A nanobody against egg-white cystatin, edit by edit

The surface of egg-white cystatin covered by this nanobody combined a hydrophobic patch of valines, leucines and a tryptophan with three arginines and a loop proline. All binding outcomes and structures described here came from computation, not measurement.

Target sequence: ACGLPAPYLQKPNSTAPPGFPRVLDPHDPRVRTAARFGVYRYNNSSNDLFLFRESRITRALVQVVRGLKYMIHVEISRTVCDKRGHSNLDSCDFQKKKKLQQMLRCYFEVWTIPWLHQVHVPVSRC

Starting nanobody: QVQLVESGGGLAKPGGSLRLSCVATGTIGIILLMGWYRQAPGKDRELVAEIIIDGGTYYADSVKGRFTISRDDAKNAVYLQMSDLKSEDTAVYYCNIAEYDEDSPDPGPDKYWGQGTRVTVSS

In silico complex, binder last:
Amino acid sequence: ACGLPAPYLQKPNSTAPPGFPRVLDPHDPRVRTAARFGVYRYNNSSNDLFLFRESRITRALVQVVRGLKYMIHVEISRTVCDKRGHSNLDSCDFQKKKKLQQMLRCYFEVWTIPWLHQVHVPVSRC
Amino acid sequence: QVQLVESGGGLAKPGGSLRLSCVATGTIGIILLMGWYRQAPGKDRELVAEIIIDGGTYYADSVKGRFTISRDDAKNAVYLQMSDLKSEDTAVYYCNIAEYDEDSPDPGPDKYWGQGTRVTVSS
């Protein structure tokens, strides 16, 4: 493994380098917007009968890369909206019958380049 | 090529205020991040404050509540308003920017540093 310069690196490390990931408030609107793209990716690949929607964001980070990368821990929950329908997720209530309820704990990485209108979800784990 | 010019450093008394400025010149694309770092003698360079393109600001615990970072995208400038200065704030302050380069093969942004401006806080 590559060694680090000895005298300088023996001092307490009190700093992060430029562009190190930063903690965001889970209630920040930018975080919810990014999480929704992860939800779209999940729904697009899911075989479930119903659409899922973000129900609770627990932790979020943002990092400057070639754009902004959001790293989001979020719970997504099954809604009453049929996956084959053309529904606006904001209007989809969560399932109320216990047999139909399901919550998944997910991690999304959402990479956005807003000035180019590009959004990618390179990591989706539920 | 981007050049960064810091200004506004100098001597201050404890409890005083200074305003640092950093202006980016040259061929400048979209600036993703602007920040201030400082290095005191015998210490590592440390983050002071950072502001990113989505408006988020981040501060070191040692300066939170006393320093305010802001940016002016029309001027390609970043500012650090330092208030309630303490002797521990004595350092050389460096401006940093990270720029989006559409054509770069690397996944990270291009980063640039200024030459630094000295701040001394003493009675």

Residues are numbered sequentially along each chain, not by an antibody scheme. At the start, the binder's CDR1 lay against target V64 and W115, while CDR2 reached target R22, R30 and the strand residues V62, V64, L68 and Y70. CDR3 met target V65, R66 and W115, and joined the framework around target P18. Each step modified the current lead, initially this starting design.

Step 1. I53M in CDR2 and Y100W in CDR3 were together predicted to impair binding. Binder I53 had rested on target L68 and W115, and binder Y100 on target R66 and W115. A more flexible chain and a larger ring may have fitted poorly around that tryptophan, but the variant could not be placed reliably.

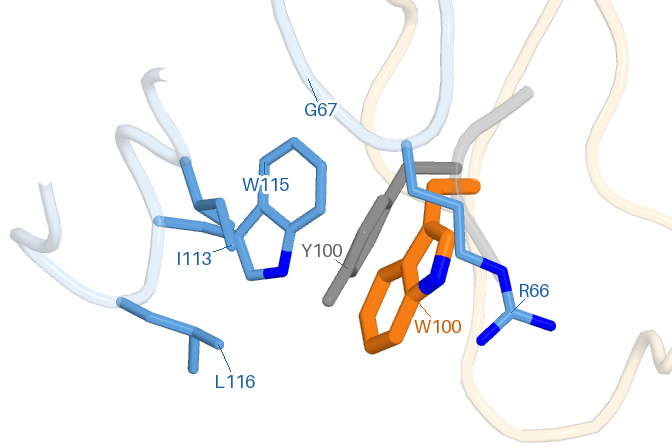
Y100W, with the old side chain gray, the new one orange, and target residues including R66, W115 and L116 blue. The close-ups each come from a single predicted structure, whose polar contacts are dashed; the description keeps to bonds found in a majority of the models.

Step 2. Pairing G56W in CDR2 with P107L in CDR3 left predicted binding about the same. The new tryptophan spread over target L24, D28, R30, V31 and Y70, hydrogen bonding to the last. However, binder D54 lost its salt bridge to target R30, and binder positions 102 and 107 lost hydrogen bonds to target R66. Gains and losses may have cancelled, and neither edit was kept.

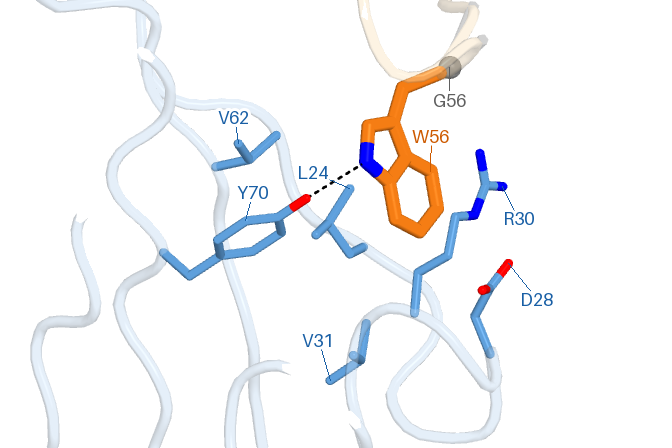
G56W among target L24, D28, R30, V31 and Y70.

Step 3. G55Y in CDR2 and S104I in CDR3 made little difference to predicted binding and were set aside. The tyrosine reached target L24, D28 and R30, with a hydrogen bond to D28, while binder position 104 still only grazed target R66. The binder shifted, and its I52 traded target V62 and V64 for L68, so the added contacts came with losses.

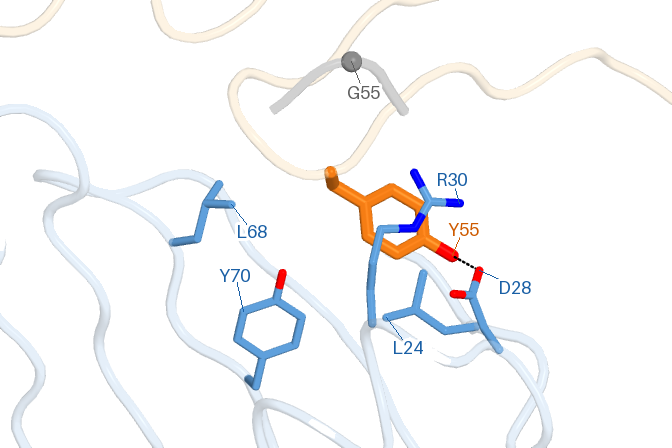
G55Y near target L24, D28 and R30, with the old binder laid onto the new pose.

Step 4. The combination of L32Y in CDR1 and K111F in CDR3 impaired predicted binding. Binder L32 had nestled against target V64 and W115, where tyrosine may have been too bulky. Binder K111 had hydrogen bonded to the backbone of target P18, which a phenylalanine side chain cannot do. No dependable structure emerged to separate these explanations.

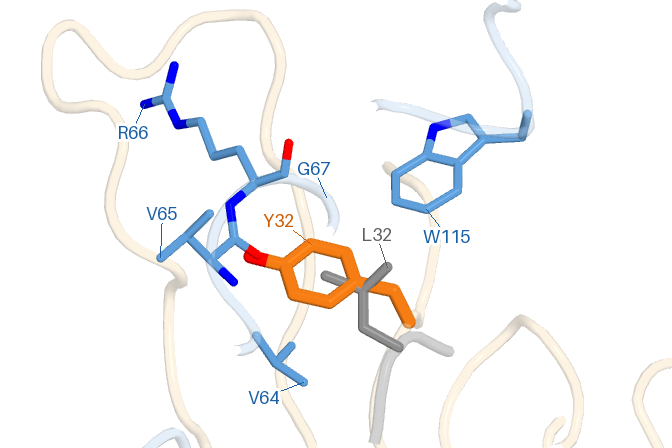
L32Y beside target V64, G67 and W115.

Step 5. With D54I in CDR2 and S104Q in CDR3, binding was predicted to suffer. Binder D54 had formed a salt bridge with target R30 and a hydrogen bond with target Y70, whereas binder S104 hardly met the target. Losing the carboxylate seemed the likelier cause, although the variant's placement was uncertain.

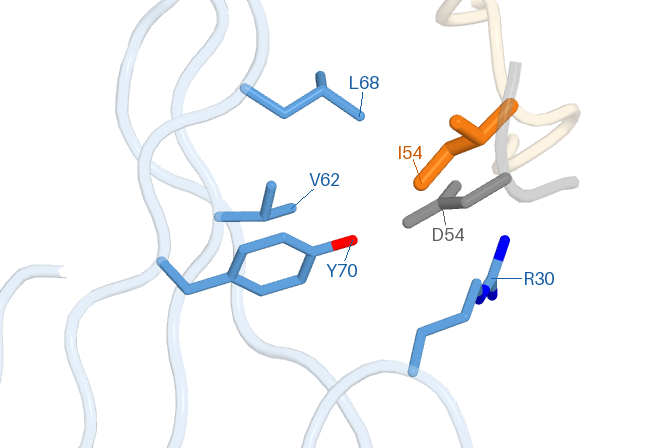
D54I with target R30, L68 and Y70.

Step 6. Y58L in CDR2 and D106W in CDR3 were predicted to impair binding. Binder Y58 had lain against target R22 and L24, and binder D106 had only brushed target R66. Removing a flat ring could have cost packing, or tryptophan could have disturbed CDR3; the modelled complex was too uncertain to tell.

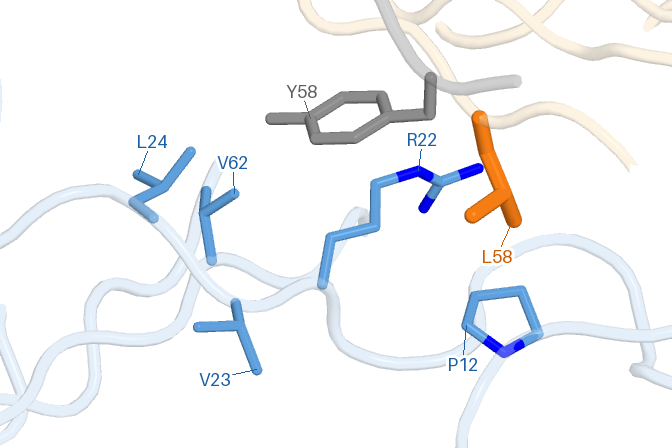
Y58L next to target R22, L24 and V62.

Step 7. Introducing I30V in CDR1 alongside Y100D also impaired predicted binding. Both original residues had touched target W115, and the tyrosine had also supported target R66. Aspartate might seem a natural partner for arginine, but it offers little of a ring's packing surface. No reliable pose was available to check that reading.

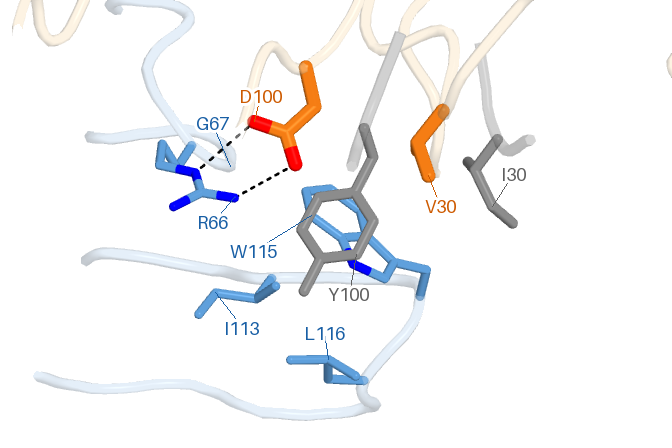
Y100D and I30V around target R66, W115 and L116.

Step 8. D54T, made alone, was predicted to impair binding. Threonine is polar but uncharged and branched, so it could not reproduce the aspartate's salt bridge to target R30 and may have missed target Y70. Although its new contacts could not be established, this single edit showed that the position mattered.

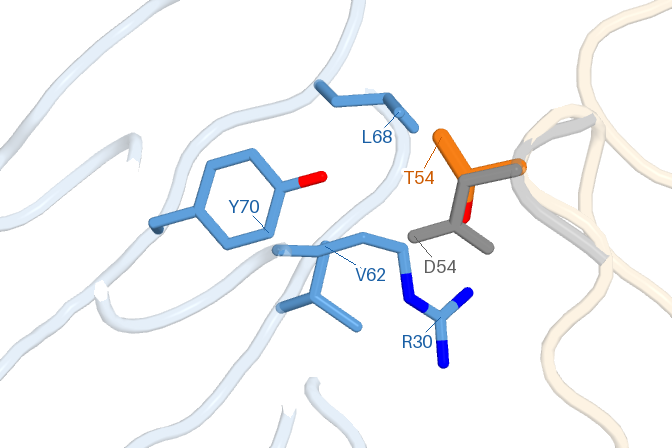
D54T near target R30, L68 and Y70, with the variant laid onto the earlier pose.

Step 9. Two CDR2 edits, E50S and I53T, impaired computed binding. The first removed a salt bridge to target R22, and the second put a smaller, more polar residue where isoleucine had met target L68 and W115. Either loss could have mattered, and the variant found no convincing position. The starting design remained the current lead.

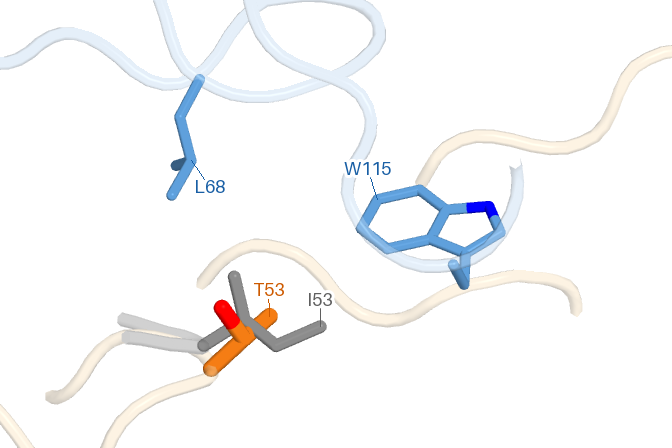
I53T by target L68 and W115, with the variant laid onto the earlier pose.

Step 10. I52L in CDR2 was predicted to improve binding. Leucine kept the contact with target V62 and exchanged V64 for L68. The binder shifted, gaining a backbone hydrogen bond between its framework L47 and target S14 while losing hydrogen bonds to target R66 and P18. Moving the side chain's branch point outward may have suited these hydrophobic strand residues. This variant became the current lead.

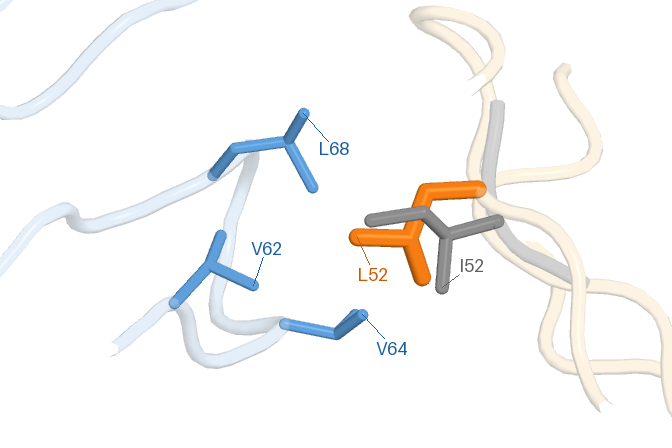
I52L against target V62, V64 and L68.

Step 11. G56A and Y58F, both in CDR2, brought a large predicted improvement in binding. Alanine settled against target R30, which glycine had scarcely reached. Binder Y58 had contacted only target R22 in the current lead, whereas phenylalanine also met N13, L24 and V62. Adding a methyl and dropping a hydroxyl plausibly allowed closer nonpolar packing, though their shares were unknown. Both were carried forward.

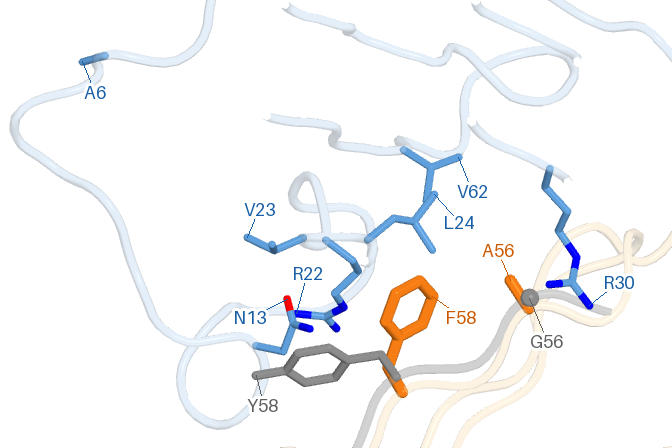
Y58F and G56A with target N13, R22, L24, R30 and V62.

Step 12. Making D54F and P107Y together was predicted to impair binding. The phenylalanine touched target R30, L68 and P114, and the tyrosine lay along target V64, V65 and R66. Yet the hydrogen bonds from binder D54 to target R30 and Y70 vanished, and binder I53, A56 and F58 each lost packing. The new aromatic contacts apparently did not repay the disruption of CDR2.

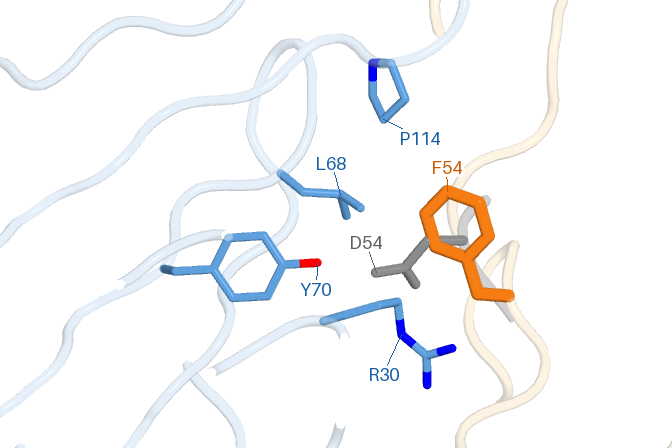
D54F among target R30, L68, Y70 and P114.

Step 13. I30V with the CDR3 edit E102P left predicted binding essentially unchanged. Valine preserved the contact with target W115, suggesting that a shorter hydrophobic residue sufficed. The proline's backbone gained a hydrogen bond to target R66 without evident benefit, and the pair was not adopted.

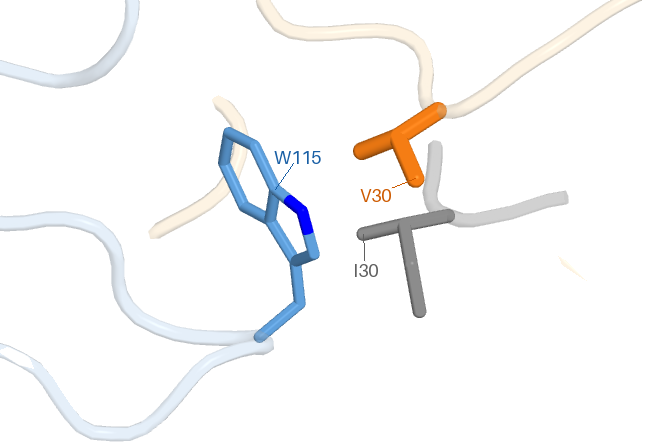
I30V beside target W115.

Step 14. L33V in CDR1 plus Y100A was predicted to impair binding severely. Valine still touched target V64, but alanine kept only target W115 and lost R66. The binder moved, and its Y37, N96 and W113 all came away from target P18. The tyrosine ring may have helped set the orientation of the whole nanobody.

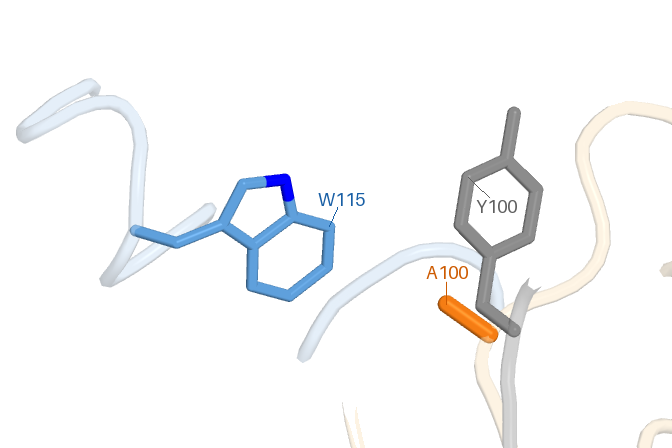
Y100A and target W115, with the old binder laid onto the new pose.

Step 15. When L33V was paired with N96H in CDR3, predicted binding held steady. The two positions kept their respective partners, target V64 and P18, and the current lead stayed as it was. Tolerance of valine here pointed toward Y100A as the main problem in the previous step.

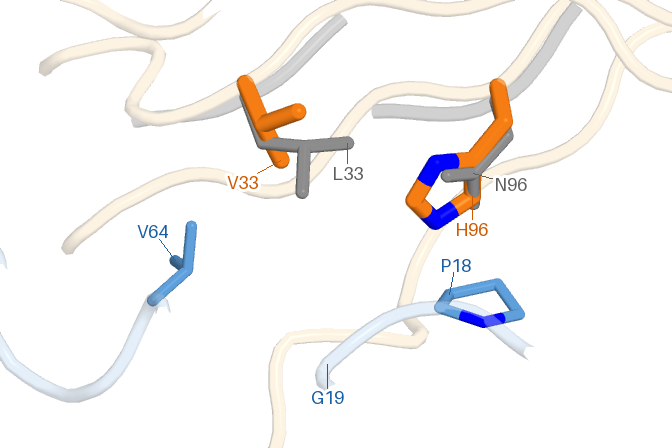
L33V and N96H with target P18, G19 and V64.

Step 16. The CDR3 edits D106S and K111W improved predicted binding, and both were kept. Neither old residue had a stable target contact in the current lead. Now the serine made a backbone hydrogen bond to target R66, and the tryptophan covered target P18 and G19, a proline-glycine stretch that probably suited a broad ring. Binder P109 also regained target V65, although binder N96 left target P18.

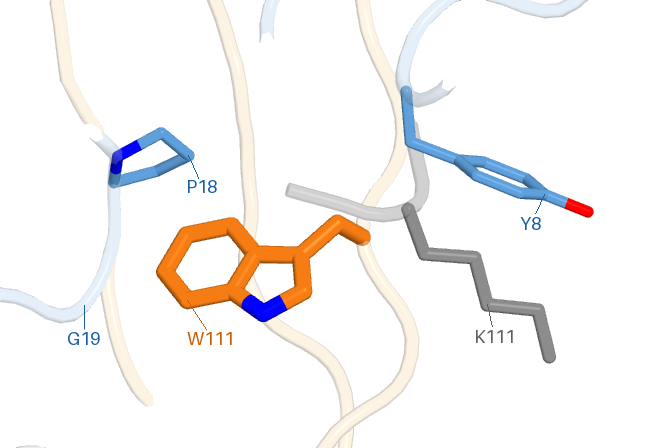
K111W near target Y8, P18 and G19, with the old binder laid onto the new pose.

Step 17. I30V combined with S104N was predicted to improve binding, and both edits joined the current lead. Valine stayed on target W115 and asparagine had no lasting target contact, so their own contacts did not explain the gain. Binder E102, however, gained a salt bridge to target R66 and both packing and a hydrogen bond with target W115, while binder S106 lost its hydrogen bond. A rearrangement of CDR3 may have been responsible.

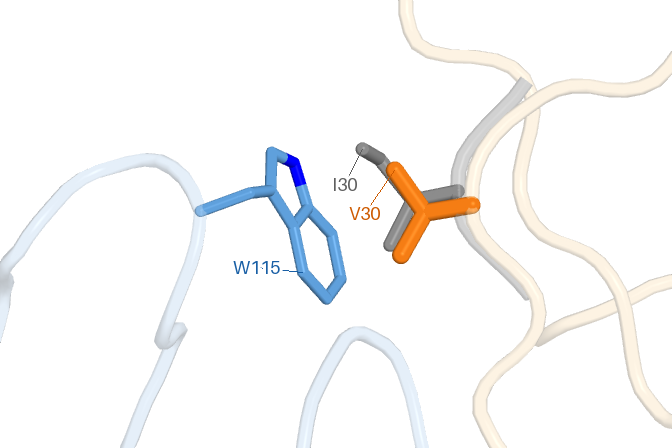
I30V against target W115.

The best design carried I30V, I52L, G56A, Y58F, S104N, D106S and K111W. It was predicted to bind far better than the starting nanobody, and its interface was modelled with confidence.

Final sequence: QVQLVESGGGLAKPGGSLRLSCVATGTIGVILLMGWYRQAPGKDRELVAEILIDGATFYADSVKGRFTISRDDAKNAVYLQMSDLKSEDTAVYYCNIAEYDEDNPSPGPDWYWGQGTRVTVSS

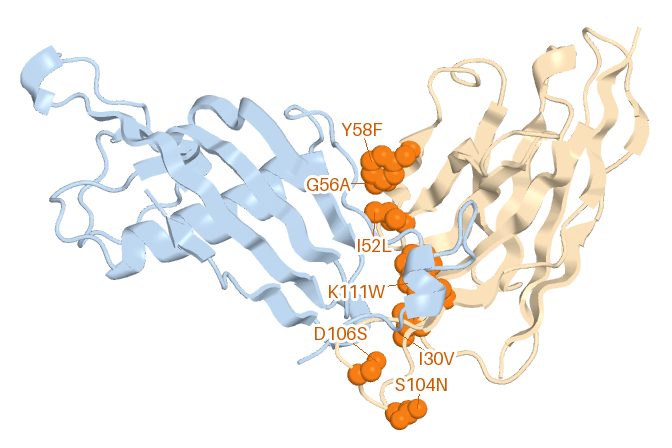
The whole final complex, with the target pale blue, the binder pale orange and side chains that differ from the start as orange spheres.

Against this target, the predictions favored modest hydrophobic adjustments in CDR2: leucine at binder position 52 against target V62, and the pairing of alanine at 56 against target R30 with phenylalanine at 58 across target R22, L24 and V62. They also favored keeping binder D54 for its polar contacts with target R30 and Y70 and, less certainly, binder E50 opposite target R22.

Elsewhere, the preferred design placed aliphatic residues at binder positions 30, 32, 33 and 53 on the patch formed by target V64, L68 and W115. Binder Y100 and E102 engaged target R66 and W115, while the rings of binder Y37, W111 and W113 gathered at target P18.

The predictions argued most consistently against replacing binder D54 or Y100, although the tyrosine was only ever changed alongside another residue. They also gave no reason to add bulk simply for more contact: variants with large aromatics at binder position 55 or 56 gained new partners, gave up existing ones and showed no predicted gain in binding.